Scientist: A glutamate stands out at this site, an acidic side chain on a helix among isoleucines and leucines. The target is an RNA polymerase sigma factor 70 region 4 type 2 domain-containing protein from Acidobacteriota, possibly just one domain of it.

The target sequence is: MDRLEKVALLKKGLSRLSPELREAVILRDIEELSYQEIGNILRIPDGTVKSRINRGRVELAKYLQKYRPFTHGFSA

The starting antibody Fv is: VH: EVQLVQSGAEVKKPGESLKISCKGSGYSIAKSRLGWVRQMPGEGLEWLGIILADYSFIKYSPSFQGQVTISVDKSINTAYLHWSSLKASDTAMYFCARYPNFGKKKKKKEKEKYPWGQGTLVTVSS VL: EIQMTQSPSTLSASVGDRVTITCRASQSFSKYVAWYQQKPGKAPKLLIYKASILQSGVPSRFSASGSGTEFTLTISGLQPDDFATYYCQQNGAWPTAFGQGTKVEIK

The predicted pose of the binder on its target:
């Protein structure tokens, strides 16, 4: 899978997250904000920020794993 | 050159729908944050919302949630602000703007441009 | 929501003056403050973002600083082109907010 395809799949996976999980993951992993900065922006406690990011990453990983093409390519 | 060019002035009646546009050139508006700002006659600036279309990220000001819709058509590099039913209190100048990022990402000497559109005057009167 | 209060509302100054505009936040937040210049009938123009970073093409006579709840924009050696209205904006918490503006007029 080339980089363009991986980026497209990531964007699609992010769009499948609930709004709360999506915004937390975007702010953390795309915008590269600290947990404290995210908590300030979203007006939630740091523990809630961490929880949403972890849950969002888990759900995203499940989606990416489910729709990922065969990682080994074609076997002979 | 990075630019945002908005659609022309509008004169409407209460209850009518309206969609105004903000066309980007020199960059992909879907890949960066784009915001909408209102300025009522003789007043200051009010934030309406922001969109990062590539990631389906939209955040509205609480004052405008449910009042307008922000969208992007990536195929023509154009953002929209849409009212399903205008009110007289919607009379204002509307600007789109490319927003600086929030992140702690270290910007060495990159010279990013963050233009505003020229504005669209919307007049709503009976 | 974090409100931004600008002072003064209007400021009279002469070419060459050093002027200072203050924005005070209703509570402490991150340093994500932007400053804009707007002339009548024109769109706002970004001067400074992230509290102190000058936008490309903005003259070095513009500077900004601040922390906690107080942020300032300074123009050192005011020029004829600088007579305009200035706005601060906090981008450190949702929802973001603008100050009410400061009009810089010729004395």
């Amino acid at each position: 899978m080339d980089r363009l395809e991986k980026v497209a799949l990531l964007k699609k996976g992010l769009s499948r997250l609930s709004p709360e999980l999506r915004e937390a993951v975007i702010l953390r992993d795309i915008e590269e904000l600290s947990y404290q900065e995210i908590g300030n922006i979203l007006r939630i406690p740091d523990g809630t920020v961490k929880s949403r990011i972890n849950r969002g990453r888990v759900e995203l990983a499940k989606y990416l794993q489910k729709y990922r093409p065969f990682t080994h390519g074609f076997s002979a | 050159e990075v630019q945002l060019v908005q659609s022309g002035a509008e004169v409407k009646k209460p209850g009518e729908s309206l969609k105004i546009s903000c066309k980007g050139s020199g960059y992909s508006i879907a890949k960066s944050r784009l915001g909408w700002v209102r300025q009522m006659p003789g007043e200051g600036l009010e934030w309406l919302g922001i969109i990062l279309a590539d990631y389906s990220f939209i955040k509205y000001s609480p004052s405008f949630q449910g009042q307008v819709t922000i969208s992007v058509d990536k195929s023509i590099n154009t953002a929209y602000l849409h009212w399903s039913s205008l009110k007289a209190s919607d009379t204002a100048m509307y600007f789109c703007a490319r927003y600086p990022n929030f992140g702690k990402k270290k910007k060495k000497k990159e010279k990013e441009k963050y233009p505003w559109g020229q504005g669209t005057l919307v007049t709503v009167s009976s | 929501e974090i409100q931004m209060t600008q002072s003064p509302s209007t400021l009279s100054a002469s070419v060459g003056d050093r002027v200072t505009i203050t924005c005070r936040a209703s509570q402490s937040f991150s340093k994500y403050v932007a400053w804009y210049q707007q002339k009548p009938g024109k769109a706002p123009k970004l001067l400074i973002y992230k509290a102190s970073i000058l936008q490309s093409g903005v003259p070095s006579r513009f500077s900004a600083s601040g922390s906690g709840t107080e942020f300032t924009l300074t123009i050192s050696g005011l020029q004829p082109d600088d007579f305009a209205t200035y706005y601060c904006q906090q981008n450190g918490a949702w929802p973001t907010a603008f100050g009410q503006g400061t009009k810089v007029e010729i004395k």

Colleague: That glutamate is Glu31, numbering sequentially along each chain, as we also do for the antibody. All structures and binding changes here come from computation, with nothing measured in the lab. Each round is compared with the baseline, the best design so far.

Scientist: Would heavy-chain K106L, in CDR-H3, help or hurt the interaction?

Colleague: Hurt, according to the prediction. Leucine replaces a charge with a hydrophobic branch, but neither version docks convincingly, so contacts cannot explain the drop.

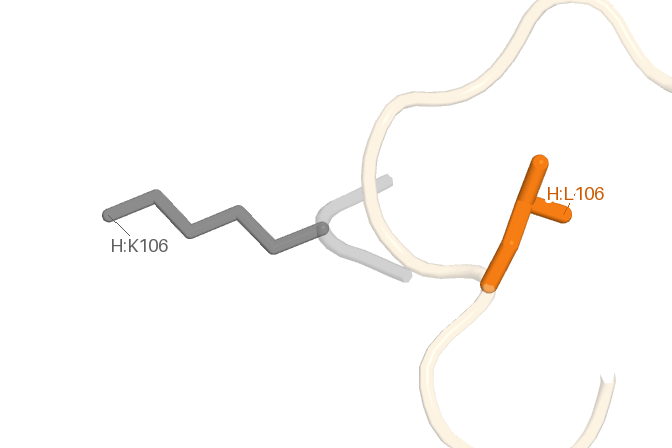
Heavy-chain K106L, with the old binder laid onto the new pose and no target residue near enough to draw; close-ups show old side chains in gray, new ones in orange and target residues in blue. Here and below, any dashes link polar atoms that lie close in one sampled model; the discussion ignores those that don't recur across predictions.

Scientist: Does binding go down after light-chain Y32H, in CDR-L1?

Colleague: Yes, predicted binding goes down. Histidine is a smaller, more polar ring, though the antibody's placement is too uncertain in both versions to blame that.

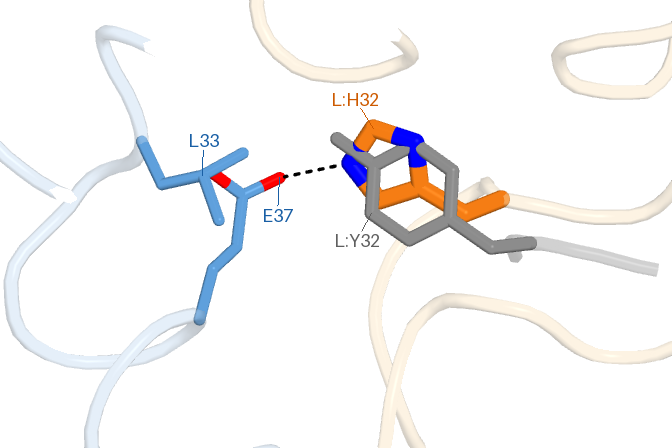
Light-chain Y32H, with target Leu33 and Glu37.

Scientist: Is the heavy-chain F102I variant a poorer binder than the baseline?

Colleague: Yes, a poorer one in the model. This CDR-H3 position stays hydrophobic and loses its ring, again with no reliable pose to interpret.

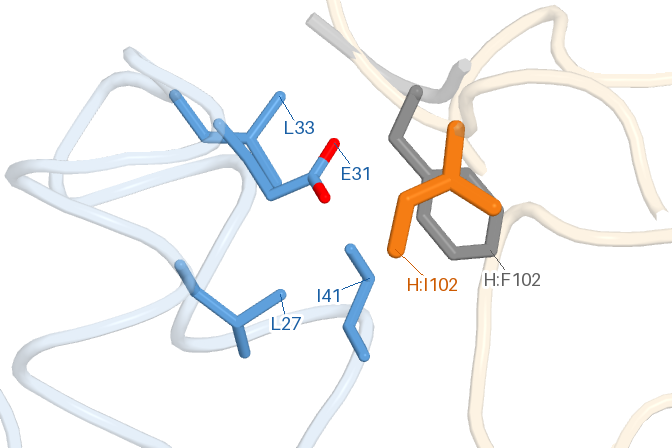
Heavy-chain F102I, with target Leu27, Glu31, Leu33 and Ile41.

Scientist: Would heavy-chain L52P, in CDR-H2, help or hurt?

Colleague: It is predicted to hurt. Proline restricts the backbone and removes an amide hydrogen, but with the docking unresolved, that cause is only a guess.

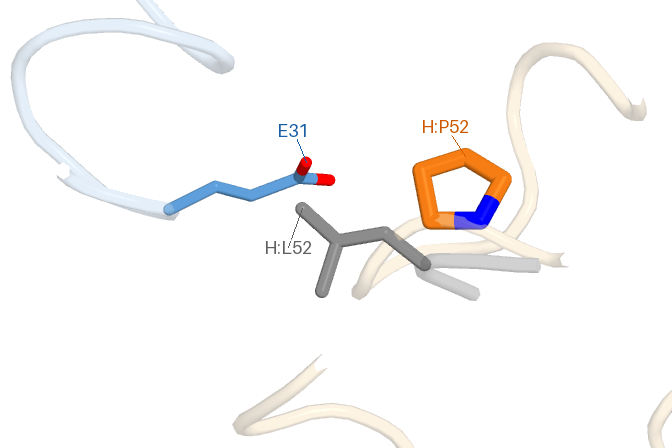
Heavy-chain L52P near target Glu31, with the old binder laid onto the new pose.

Scientist: After heavy-chain K104R, in CDR-H3, does binding fall?

Colleague: Yes, the computed binding falls, although the positive charge is kept. Neither version has a trustworthy pose to show why. The starting design remains the baseline.

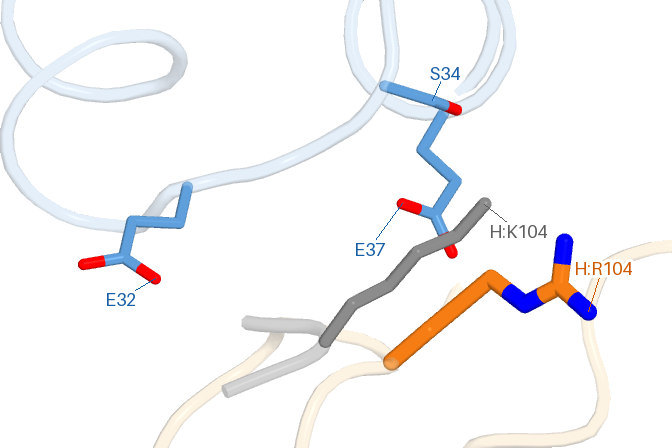
Heavy-chain K104R, with target Glu32, Ser34 and Glu37.

Scientist: With heavy-chain R33Y and light-chain N91W together, is it a poorer binder?

Colleague: No, it is predicted to be a far better one, and a credible pose appears. Heavy-chain Tyr33, in CDR-H1, lies against target Glu31 and hydrogen-bonds to it. Tyrosine suits a glutamate because its ring can cover the carbon stem while its hydroxyl meets the carboxylate. Light-chain Trp91, in CDR-L3, only grazes target Ile41. Tyr33 has the clearer contacts, but the substitutions arrive together, so neither can take the credit alone. Both enter the baseline.

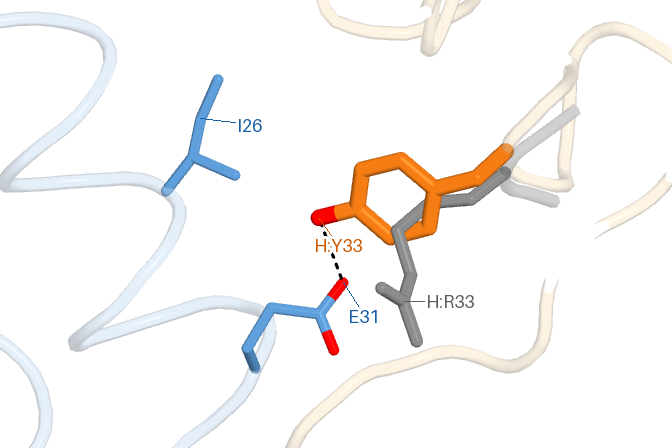
Heavy-chain R33Y, with target Ile26 and Glu31.

Scientist: Would heavy-chain G103N plus light-chain A93L help or hurt?

Colleague: Hurt badly, the model says, and the pose is no longer dependable. In the baseline, heavy-chain Gly103 in CDR-H3 brushes target Glu31 and Leu33, while light-chain Ala93 in CDR-L3 rests against target Arg43. Both small residues become larger, so crowding is plausible, as is losing glycine's backbone freedom. We cannot tell which substitution is responsible.

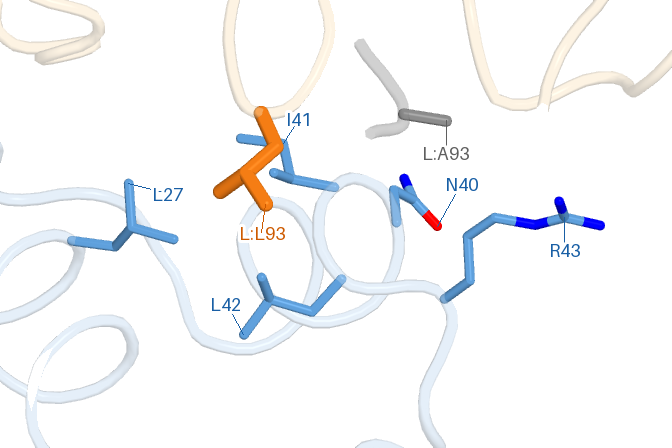
Light-chain A93L, with the variant laid onto the earlier design's pose near target Leu27, Asn40, Ile41, Leu42 and Arg43.

Scientist: Does binding drop with heavy-chain L52Y and Y55M, both in CDR-H2?

Colleague: No, it stays about level in the prediction. Leu52 lightly touches target Ile26 and Glu31, and Tyr52 makes no lasting contact. Tyr55 spreads across target Lys11, Leu14, Ile26 and Ile30, whereas Met55 keeps only Ile26. Meanwhile light-chain Tyr32 settles against target Glu37, which may offset the lost packing. The baseline is unchanged.

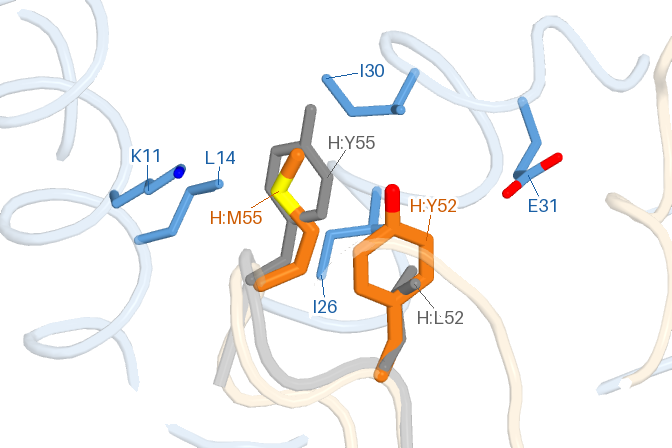
Heavy-chain Y55M and L52Y, with target Lys11, Leu14, Ile26, Ile30 and Glu31.

Scientist: Is the heavy-chain K104H variant a weaker binder?

Colleague: No, it is modelled as roughly equivalent. Lys104 makes a backbone-to-backbone hydrogen bond with target Glu31, and His104 has no consistent contact with the target. That bond therefore seems dispensable. With nothing gained, the baseline keeps lysine.

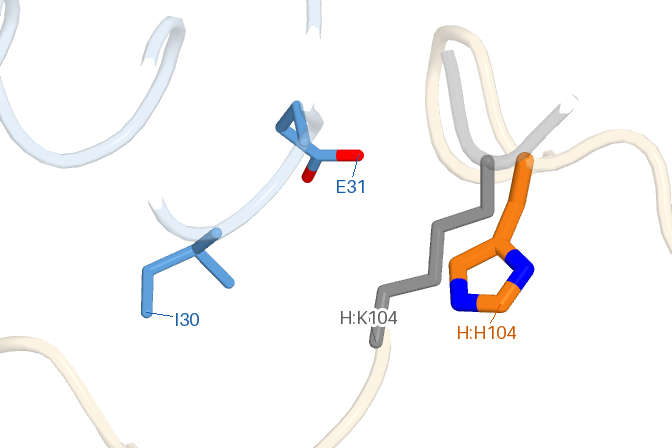
Heavy-chain K104H, with target Ile30 and Glu31.

Scientist: Would heavy-chain K59I, in CDR-H2, help or hurt?

Colleague: It is expected to hurt a great deal. Lys59 forms a salt bridge with target Glu23. Isoleucine is shorter and uncharged, and merely skims Glu23, Ile41 and Leu42. Heavy-chain Phe57 gains packing against target Leu27, while heavy-chain Lys104 loses its backbone bond to Glu31. Since that bond looks expendable, the missing salt bridge is the likelier cause.

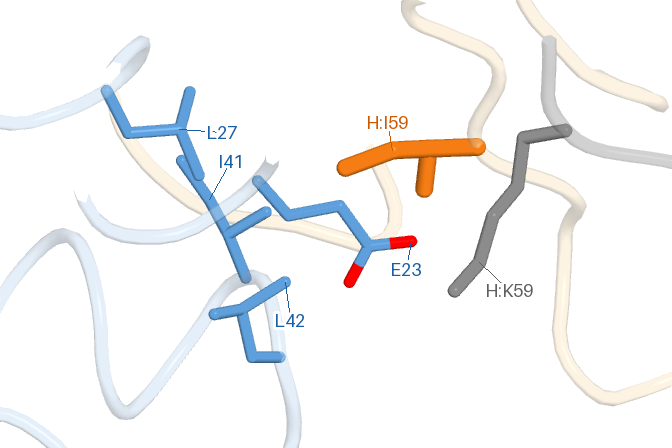
Heavy-chain K59I, with target Glu23, Leu27, Ile41 and Leu42.

Scientist: After heavy-chain D54K, also in CDR-H2, does binding go down?

Colleague: Yes, predicted binding drops sharply. Asp54 sits against target Lys11 and forms a salt bridge with it, and the lysine variant has no clear pose. Reversing the charge would put two positive groups together, so repulsion probably adds to the loss of the pairing.

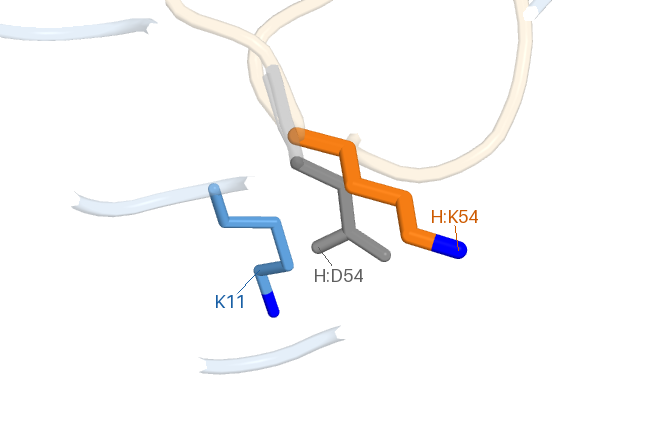
Heavy-chain D54K, with target Lys11.

Scientist: Does heavy-chain Y33K with light-chain G92Q make a poorer binder?

Colleague: Yes, far poorer by prediction, with the docking uncertain again. Heavy-chain Tyr33 supplies packing and a hydrogen bond at target Glu31. Lysine might seem a natural partner for that acid, but the starting arginine gives no firm pose either, which hints that the ring matters more than charge. However, light-chain Gly92 in CDR-L3 lies just within reach of target Asn40 and Ile41, where glutamine may not fit. Either substitution could do the damage.

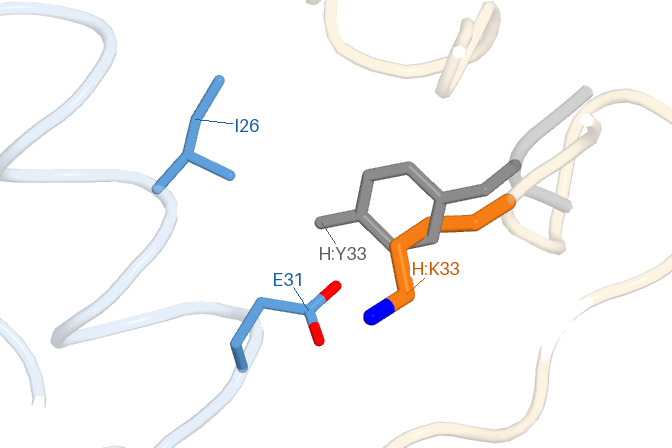
Heavy-chain Y33K, with target Ile26 and Glu31.

Scientist: Would heavy-chain K59P help or hurt?

Colleague: Hurt, and heavily, in the model. The salt bridge to target Glu23 goes, and no convincing pose remains. Proline may also distort the backbone, but it shares with isoleucine the lack of a positive charge, which points again to that ion pair.

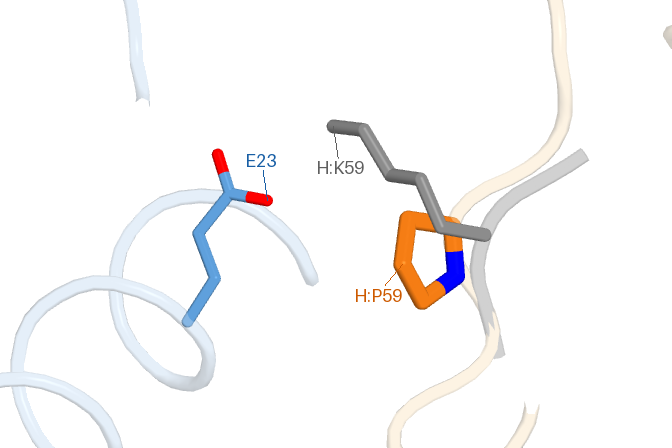
Heavy-chain K59P, with target Glu23.

Scientist: Does binding decline with heavy-chain Y55W and F102M?

Colleague: Yes, the computed decline is large. Trp55 keeps the tyrosine's contacts with target Lys11, Leu14, Ile26 and Ile30 and adds Leu10. Met102 keeps the phenylalanine's backbone hydrogen bond to target Glu31 but loses its packing against Leu33. That loss may matter, or tryptophan may fit awkwardly at 55; the pair cannot separate them. Touching more of the target at one position does not guarantee a better design.

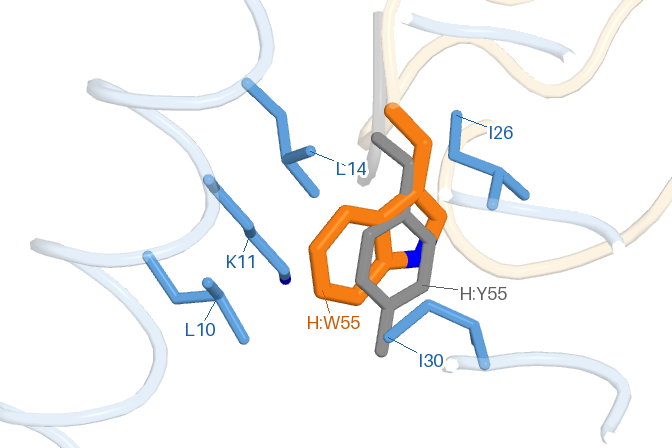
Heavy-chain Y55W, with target Leu10, Lys11, Leu14, Ile26 and Ile30.

Scientist: Is heavy-chain F102W, on its own, a poorer binder than the baseline?

Colleague: No, it is predicted to bind better. Phe102 covers target Leu33, and Trp102 extends that to Leu27 and Ile41 while keeping the backbone hydrogen bond to Glu31. The broad ring seems to fill this hydrophobic patch more completely. That agrees with the poorer isoleucine and methionine variants, though one lacks a reliable pose and the other carries a second substitution. Heavy-chain Lys104 gives up its backbone bond to Glu31, evidently an affordable loss. Trp102 joins the baseline.

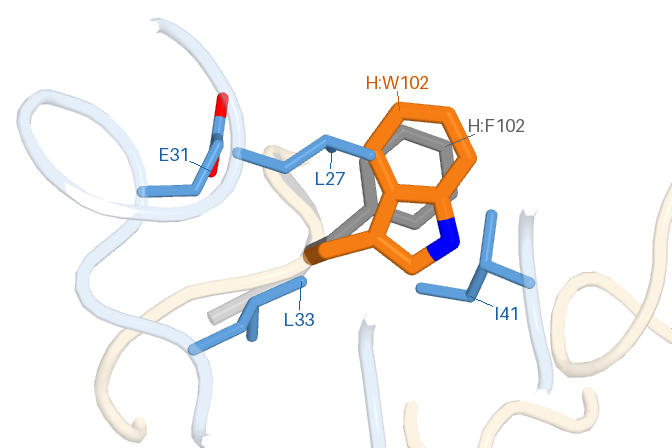
Heavy-chain F102W, with target Leu27, Glu31, Leu33 and Ile41.

Scientist: Would light-chain W94F, in CDR-L3, help or hurt?

Colleague: Help, the prediction says. Both rings lie against target Ile41, and both residues make a backbone-to-backbone hydrogen bond with it, but Phe94 lacks the tryptophan's backbone hydrogen bond with target Arg43. On the heavy chain, Phe57 now meets target Leu27 and Lys59 nestles against Glu23, while Lys104 loses its packing and salt bridge with target Glu32. The smaller ring may let CDR-H2 seat more closely, though with gains and losses mixed, that is an inference. Phe94 is kept.

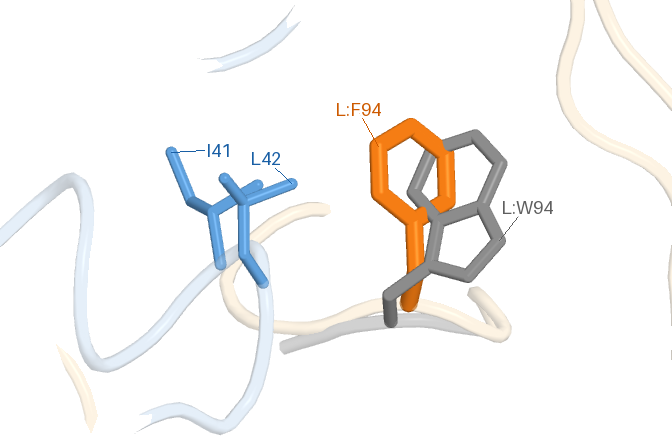
Light-chain W94F, with target Ile41 and Leu42.

Scientist: Which design is best overall?

Colleague: The one carrying heavy-chain R33Y and F102W with light-chain N91W and W94F. It is predicted to bind far better than the start, and its modelled interface is confident.

Its sequence is: VH: EVQLVQSGAEVKKPGESLKISCKGSGYSIAKSYLGWVRQMPGEGLEWLGIILADYSFIKYSPSFQGQVTISVDKSINTAYLHWSSLKASDTAMYFCARYPNWGKKKKKKEKEKYPWGQGTLVTVSS VL: EIQMTQSPSTLSASVGDRVTITCRASQSFSKYVAWYQQKPGKAPKLLIYKASILQSGVPSRFSASGSGTEFTLTISGLQPDDFATYYCQQWGAFPTAFGQGTKVEIK

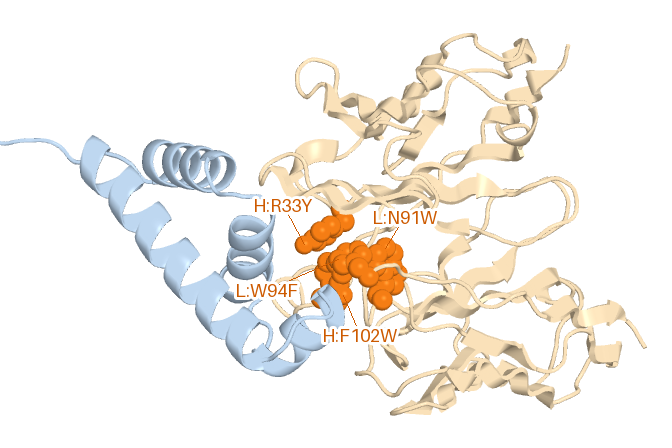
The final complex, with the target in pale blue, the binder in pale orange and side chains that differ from the start as orange spheres.

Scientist: So what does this target want from a binder?

Colleague: The predictions favor aromatic rings around Glu31 and the hydrophobic patches beside it, with matched charges nearby. Heavy-chain Tyr33 and Asn101 lie against Glu31, which takes hydrogen bonds from Tyr33 and through backbone contacts with Trp102 and Gly103. Heavy-chain 102 does best with tryptophan, spanning target Leu27, Leu33 and Ile41.

In CDR-H2, they favor an acid at 54 for target Lys11 and a lysine at 59 for target Glu23. Between those, heavy-chain Tyr55 covers target Leu14, Ile26 and Ile30, Ser56 meets Ser15 and Arg22, and Phe57 lies over Glu23, Ile26 and Leu27, though 56 and 57 are untested.

On the light chain, phenylalanine is preferred to tryptophan at 94, and the backbones of Gly92 and Phe94 pair with that of target Ile41. Light-chain Tyr32 hydrogen-bonds to target Glu37, and light-chain Gln27 to target Arg43. Light-chain Trp91 comes with the large gain but has no clear contact in the final model.

The predictions argue most directly against reversing the charge at heavy-chain 54 or removing it at 59. More tentatively, since the evidence comes from paired substitutions, they disfavor giving up the rings at heavy-chain 33 and 102 or enlarging heavy-chain Gly103 and light-chain Gly92 and Ala93.